# Reading a minibinder interface with a bacterial oxidoreductase

The target is a bacterial NAD(P)H-dependent oxidoreductase, or possibly one domain of it.

Target sequence: MSKVLVTYFSASGVTAGAAETLARAAGADLYEIRPAQAYTKEDLDWNNKQSRSSLEMTDETSRPEMADNDSHAGDYDVIFIGFPIWWGVAPRVVNTFIESNDLTGKKIVIFATSGGSGIDYAINDMKKRYPQLAIAGGRLLSRKDTDAEMRNWVEELGL

The starting binder, 63 residues long: SFYEELAKNMTPEEFRELAKEFRRRLNRGELTRKQVPEYAEVFRYYIKIHGSGAEELSKLFIN

The two are predicted to dock like this:
Amino acid sequence: MSKVLVTYFSASGVTAGAAETLARAAGADLYEIRPAQAYTKEDLDWNNKQSRSSLEMTDETSRPEMADNDSHAGDYDVIFIGFPIWWGVAPRVVNTFIESNDLTGKKIVIFATSGGSGIDYAINDMKKRYPQLAIAGGRLLSRKDTDAEMRNWVEELGL
Amino acid sequence: SFYEELAKNMTPEEFRELAKEFRRRLNRGELTRKQVPEYAEVFRYYIKIHGSGAEELSKLFIN
């Protein structure tokens, strides 16, 4: 049987809730991609050009430090990577996670939470950045996804 | 700046249409990495100059 890991970054808890439901449905272990410094309300103010998130998202080289790197991602066959969509793509701490672990040879599935953005731009951005990874696609999730709906998606993925 | 002047003369209707355009193009994969920050600049200037519009965009940049 495939060993499955659900990884995620969450700023407000919305993505964390989705990740927990997915992990339960997939019988997966769960790992939080935690920035070394939590984002404050002021850090998340996109309207402020000098806010931490604004600076990170306009700098292609930004790689915020993680609090740990204890995912043991190497032990898994399938890795889910989940995040809120920031500026159409993954928050930079997700790039730190991907680049701090050898994910080659694993099936990678993206999930995201969003108030209005689709996921395709983020998936395509990820595929362009990491052409060496087997990114199989992904799905927007929300707090309204039921356990049954999540189990169906897991079954569609062959898990 | 060009973005400031553009926002200064923008009506509320033009702002809403620009926000819809941004969402549509983003969801269709039609925007380059450079264009996303450019939309952000116009939106920030509009909000600063006209004192409104932040709610319309709050979920497009950070959710």

On the target, the site includes the loop tryptophans W46, W86 and W87, a serine- and glycine-rich loop from S114 to G118, and a helix carrying Y121. All structures and outcomes here come from computational prediction, with nothing measured experimentally. Each step changes the best design so far, called the baseline, and is compared with it.

## 1. E13S/I62F

Binder E13, in helix 2, has no stable contact, while I62, in the C-terminal tail, rests against target L44 and W86. The pair ranks far lower, with no reliable bound position. Crowding by the larger F62 is plausible, but neither change is tested alone.

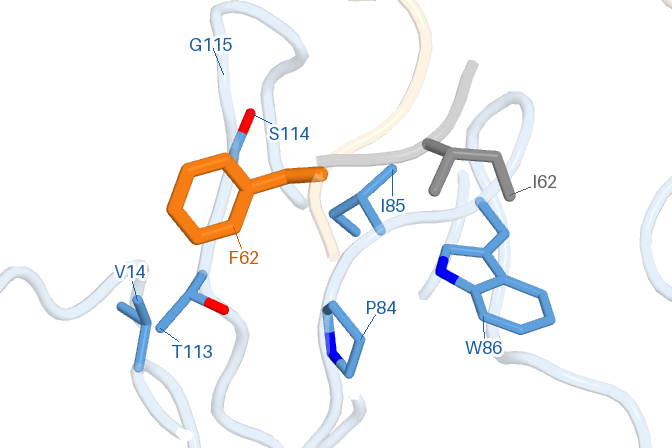
I62F near target W86 and S114, with the old side chain gray, the new one orange and target residues blue. Dashes in these pictures mark polar contacts in a single prediction; the discussion ignores those that don't recur across predictions.

## 2. F61V

The tail's F61 lies against target W46 and W87, and its backbone hydrogen-bonds to that of W87. Valine is expected to hurt greatly, and the binder cannot be placed with confidence. A small branched side chain probably cannot replace a ring against these tryptophans.

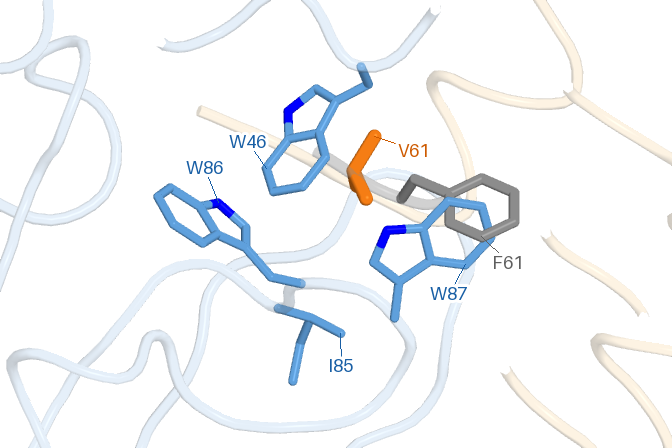
F61V beside target W46, W86 and W87.

## 3. R44V

From helix 3, R44 touches target N47 and K49 and hydrogen-bonds to S54 and the backbone of W46 and N47. This variant falls far below the baseline. Its placement is uncertain, but valine's side chain cannot form hydrogen bonds, which likely matters here.

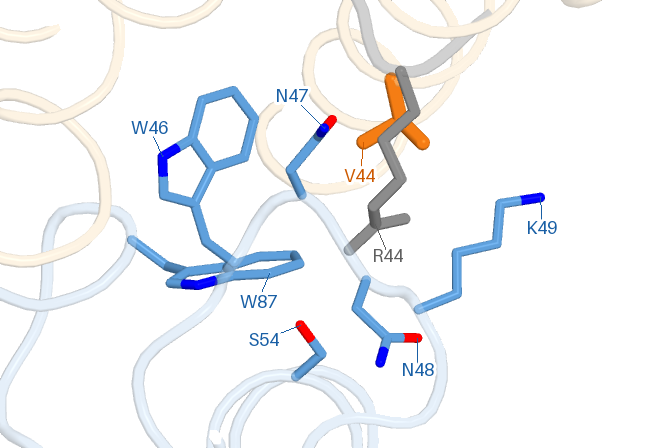
R44V among target W46, N47, K49 and S54.

## 4. N27Q

N27, in helix 2, hydrogen-bonds to the backbone of target G118. Glutamine ranks much lower and yields no trustworthy complex. It carries the same amide one carbon farther out, which suggests that reach matters.

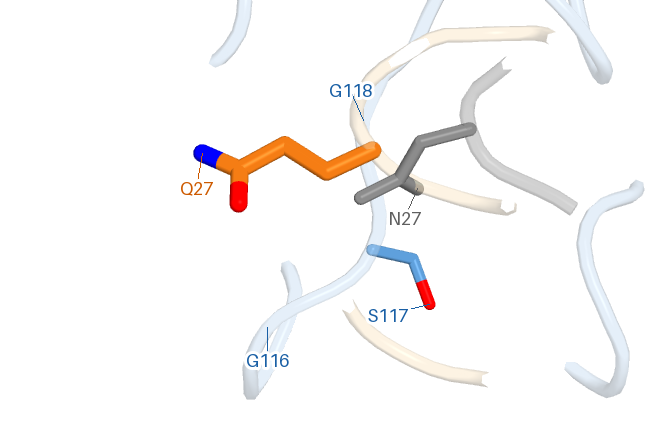
N27Q next to target G116, S117 and G118.

## 5. L26N/R33Y

L26 in helix 2 sits against target G88 and Y121. R33 in helix 3 forms a salt bridge with target E60, close to the like-charged R129. Replacing both is expected to hurt badly, and the binding mode is unresolved. Losing either hydrophobic packing or the charge pair could be responsible.

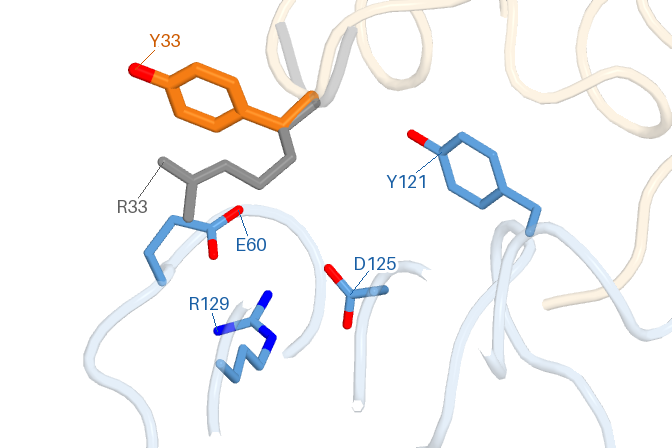
R33Y, overlaid on the baseline pose, near target E60, Y121 and R129.

## 6. F61Q

This step returns to the binder ring that meets target W46 and W87. The design ranks far lower, without a dependable pose. Neither polar glutamine nor nonpolar valine stands in for phenylalanine, pointing to a need for its broad aromatic face.

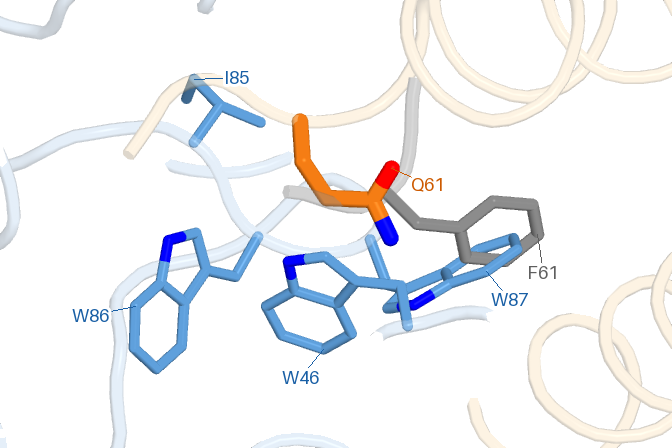
F61Q alongside target W46 and W87.

## 7. L26S/L31Y/R33A/N63Q

Binder L26 contacts target G88 and Y121, and the backbone of loop residue L31 hydrogen-bonds to that tyrosine. Binder R33 pairs with target E60, and the terminal N63 touches target S114. Together the changes rank much lower. No convincing complex emerges, so the cause cannot be traced to any one of them.

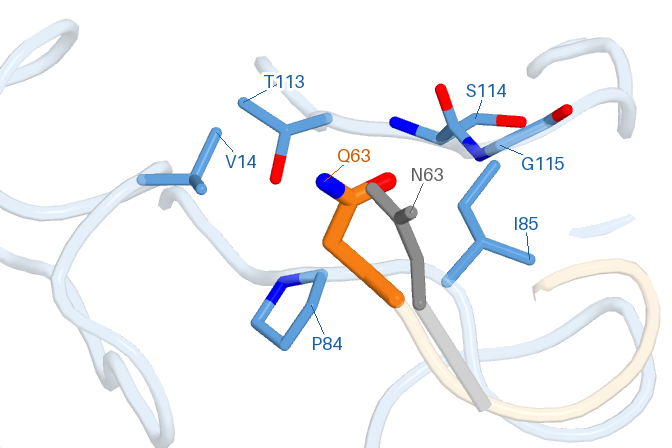
N63Q near target P84, S114 and G115.

## 8. R33S/E41D/L60K/I62F

In helix 3, R33 and E41 form salt bridges with target E60 and K49, respectively. In the tail, L60 meets target G116, and I62 meets target L44 and W86. The set is expected to hurt severely, leaving the pose in doubt. I62F recurs from step 1, but again its own effect is hidden among other changes.

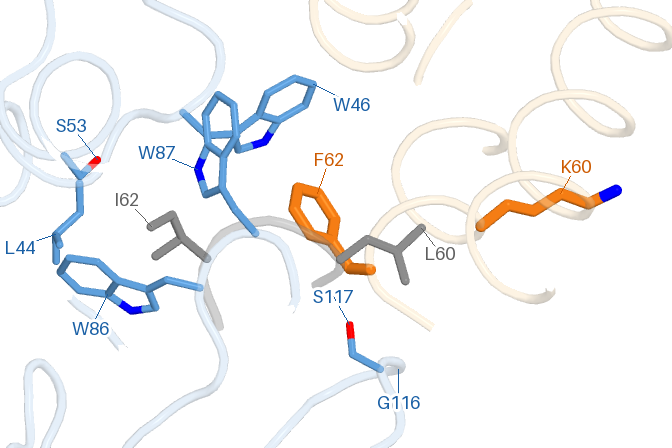
L60K/I62F, overlaid on the baseline pose, with target L44, W86 and G116.

## 9. R23E

R23, in helix 2, only grazes target G116. Reversing its charge leaves the ranking about level, so the starting design remains the baseline. E23 is just as peripheral, which probably explains the tolerance. Elsewhere, binder R33 now touches target R129, and binder S58 hydrogen-bonds to target W46.

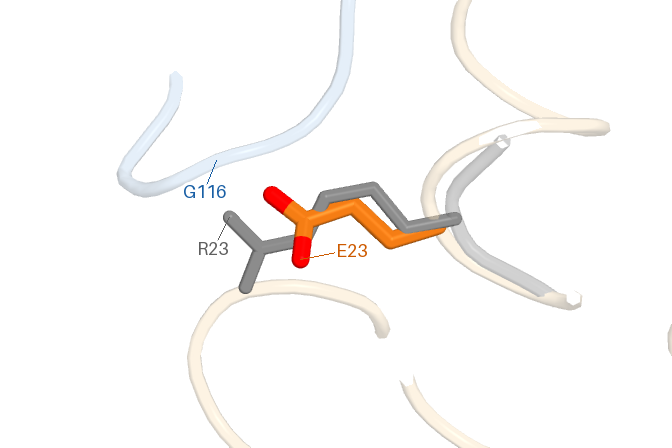
R23E beside target G116.

## 10. P37N/R44Q

Both positions are in helix 3: P37 touches target T58, and R44 hydrogen-bonds to target W46, N47 and S54. The pair ranks higher and becomes the baseline.

N37 still meets target T58. Q44 gives up the bond to target N47 but keeps the others and adds packing against W46. Binder R33 gains contact with target V89 and a hydrogen bond to the W87 backbone, while nearing the positive R92. Binder N63 leaves target S114. Removing proline may relax the helix, and neutral glutamine may sit better beside target K49, but the two effects cannot be separated.

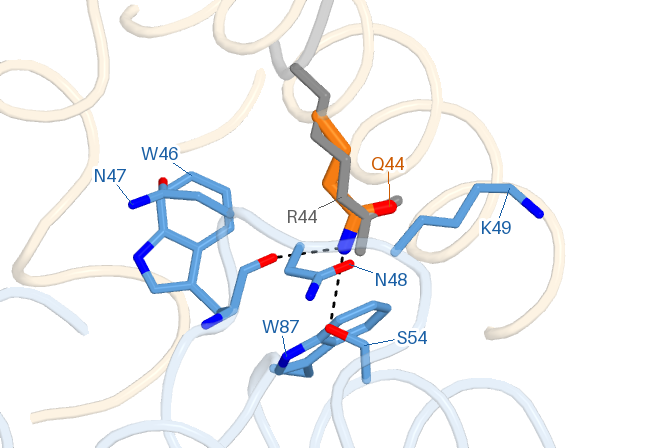
R44Q among target W46, N47, K49 and S54.

## 11. R33M/Q44R/S58V/K59D

Binder R33 now engages target E60, W87, V89 and Y121, while binder Q44 hydrogen-bonds to target W46 and S54. In the tail, S58 has no lasting partner and K59 touches target G115. This combination ranks lower. M33 still lies against target E60 and V89, without the salt bridge or the bond to W87, and R44 lacks the bond to target S54. Contacts at binder positions 58 and 59 are unchanged, so the lost polar interactions are a likely cause.

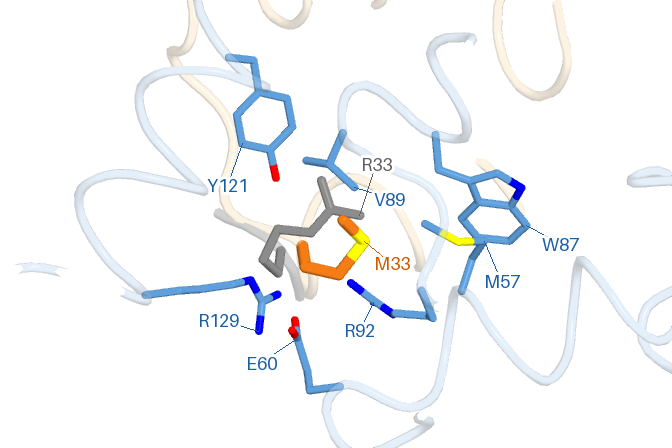
R33M near target E60, W87, V89 and Y121.

## 12. R23T/Q44T

In this baseline, R23 hydrogen-bonds to the backbone of target G116, and binder Q44 spans target W46, N47, K49 and S54. The threonines are expected to hurt considerably. T23 hardly reaches its partner, and T44 retains only contact with target K49. Like step 3, this suggests that short branched residues suit position 44 poorly, although R23T may contribute.

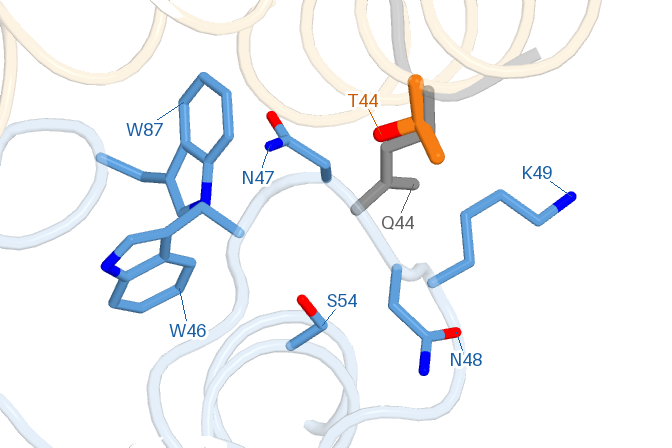
Q44T with target W46, K49 and S54.

## 13. R33I/K59Y

R33 supplies the salt bridge to target E60, and the tail's K59 rests on target G115. The result ranks far lower. I33 touches target E60 and Y121 but loses arginine's polar bonds, while Y59 shifts to target G116 and bonds through its backbone to S117. The new tail contacts apparently do not offset the losses along helix 3.

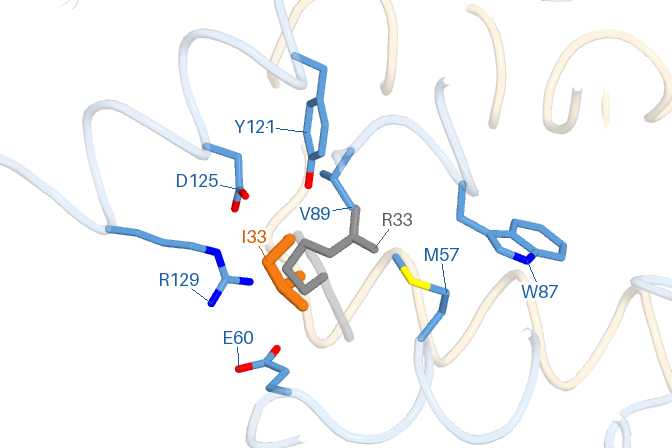
R33I near target E60, V89 and Y121.

## 14. A40Y/E41D

In helix 3, A40 lies against target W87, and its neighbor E41 pairs with target K49. A large drop in rank follows. Y40 keeps the tryptophan contact, and D41 keeps the salt bridge but not the packing. Binder R33, N37 and Q44 lose packing against target E60, T58 and N47, respectively, perhaps because the bulky tyrosine displaces the helix.

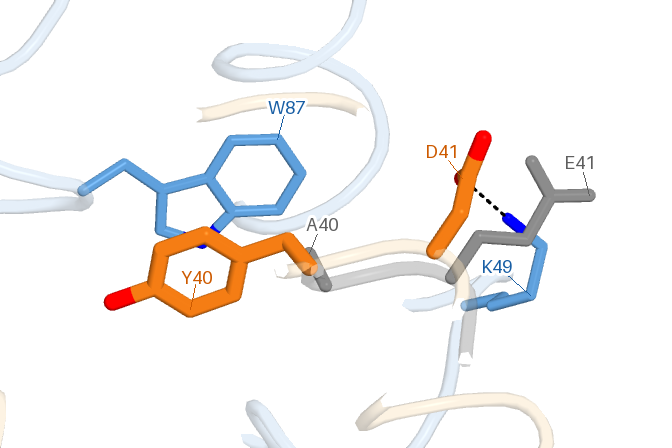
A40Y/E41D beside target W87 and K49.

## 15. G29I

G29, in the loop between helices 2 and 3, just brushes target Y121. Isoleucine is expected to help, and it joins the baseline. It settles against target D120, Y121 and N124. This lone change probably works by covering surface that glycine, having no side chain, leaves open.

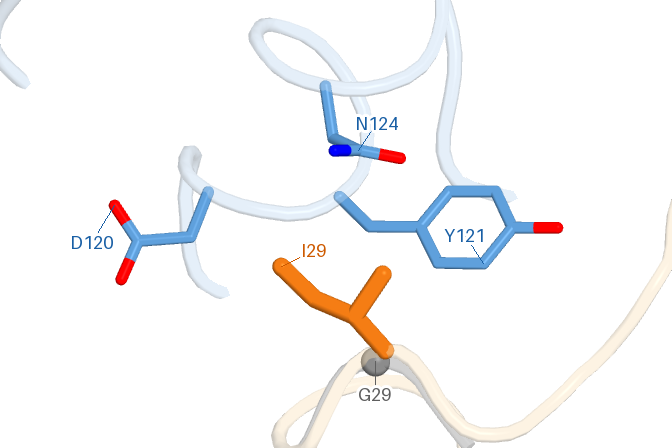
G29I against target D120, Y121 and N124.

## 16. N27D/R33S/Q44R/K59N

Binder N27, R33, Q44 and K59 have partners that include target G118, E60, W46 and G115, respectively. The variant ranks below the baseline. D27 keeps its hydrogen bond, but S33 makes only a hydrogen bond to target E60. R44 loses packing against target W46, and N59 makes scant contact. The thinner interface, especially at position 33, may explain the decline.

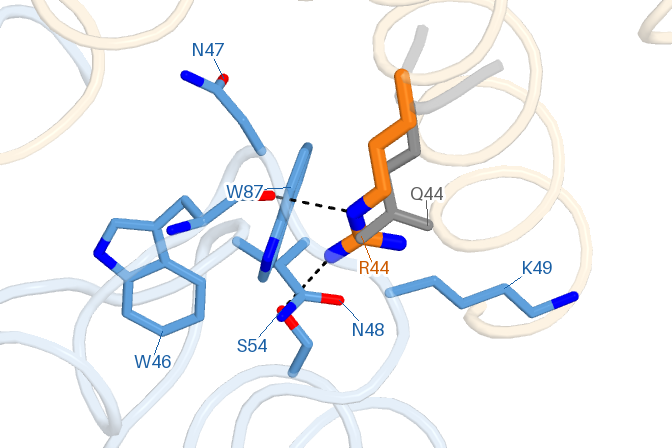
Q44R among target W46, N47, K49 and S54.

## 17. L26A

Here L26, which covers target G88 and Y121, changes alone. Alanine is expected to hurt greatly. It scarcely reaches the tyrosine, and binder N27 loses its bond to target G118. Leucine therefore seems both to fill space and to position its neighbor.

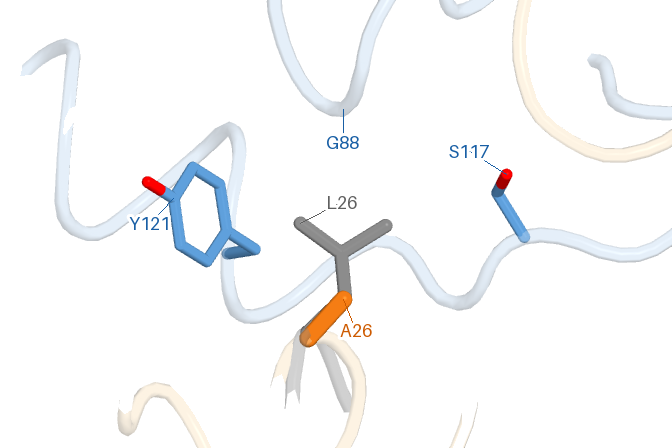
L26A near target G88, S117 and Y121.

## 18. F2E/P12E/F15V/N63D

F2 in helix 1 and P12 and F15 in helix 2 make no persistent target contact. The terminal N63 only skims target P84, G115 and S114. This set ranks higher and is kept.

D63 nestles against target S114 and G115, hydrogen-bonding to the backbone of G115, G116 and S117 and to the S117 side chain. Binder R23 and S58 gain contacts with target G116 and W46, respectively, while binder N37 loses a hydrogen bond to target T58. A carboxylate suits a loop of backbone NH groups, making N63D the likeliest contributor, though the other changes, still away from the target, could act through the fold.

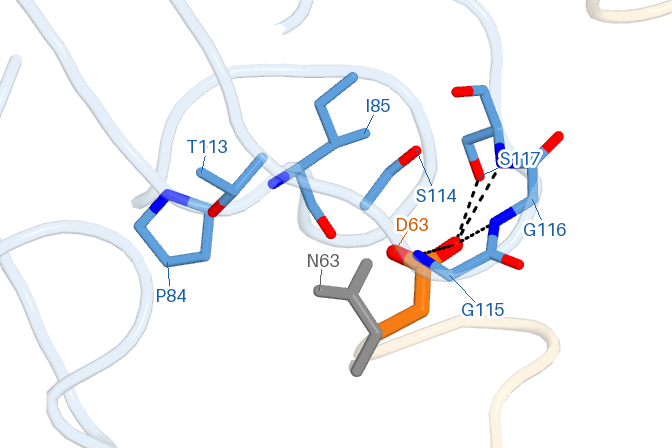
N63D beside target S114, G115, G116 and S117.

## What this target wants from a binder

The best design carries F2E/P12E/F15V/G29I/P37N/R44Q/N63D. It ranks far higher than the start, and its interface is confidently predicted.

Final sequence: SEYEELAKNMTEEEVRELAKEFRRRLNRIELTRKQVNEYAEVFQYYIKIHGSGAEELSKLFID

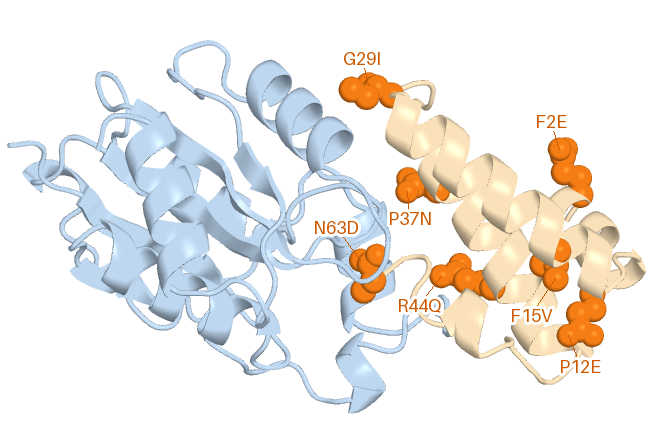
The final complex, with the target pale blue, the binder pale orange and side chains that differ from the start as orange spheres.

The predictions favor hydrophobic cover for the target's aromatic residues: a ring at binder position 61 against target W46 and W87, and leucine at 26 and isoleucine at 29 against target Y121. They also favor polar groups with the reach to meet the target's loop backbones, namely asparagine at 27, a long hydrogen-bond donor such as glutamine at 44, and probably aspartate at 63. Evidence from combined changes alone supports keeping arginine at 33 opposite target E60, a small residue at 40, glutamate at 41 opposite target K49, and isoleucine at 62.

For predicted binding, the clearest things to avoid are removing the ring at 61, trimming the side chain at 26, lengthening the one at 27, and placing a short branched residue at 44.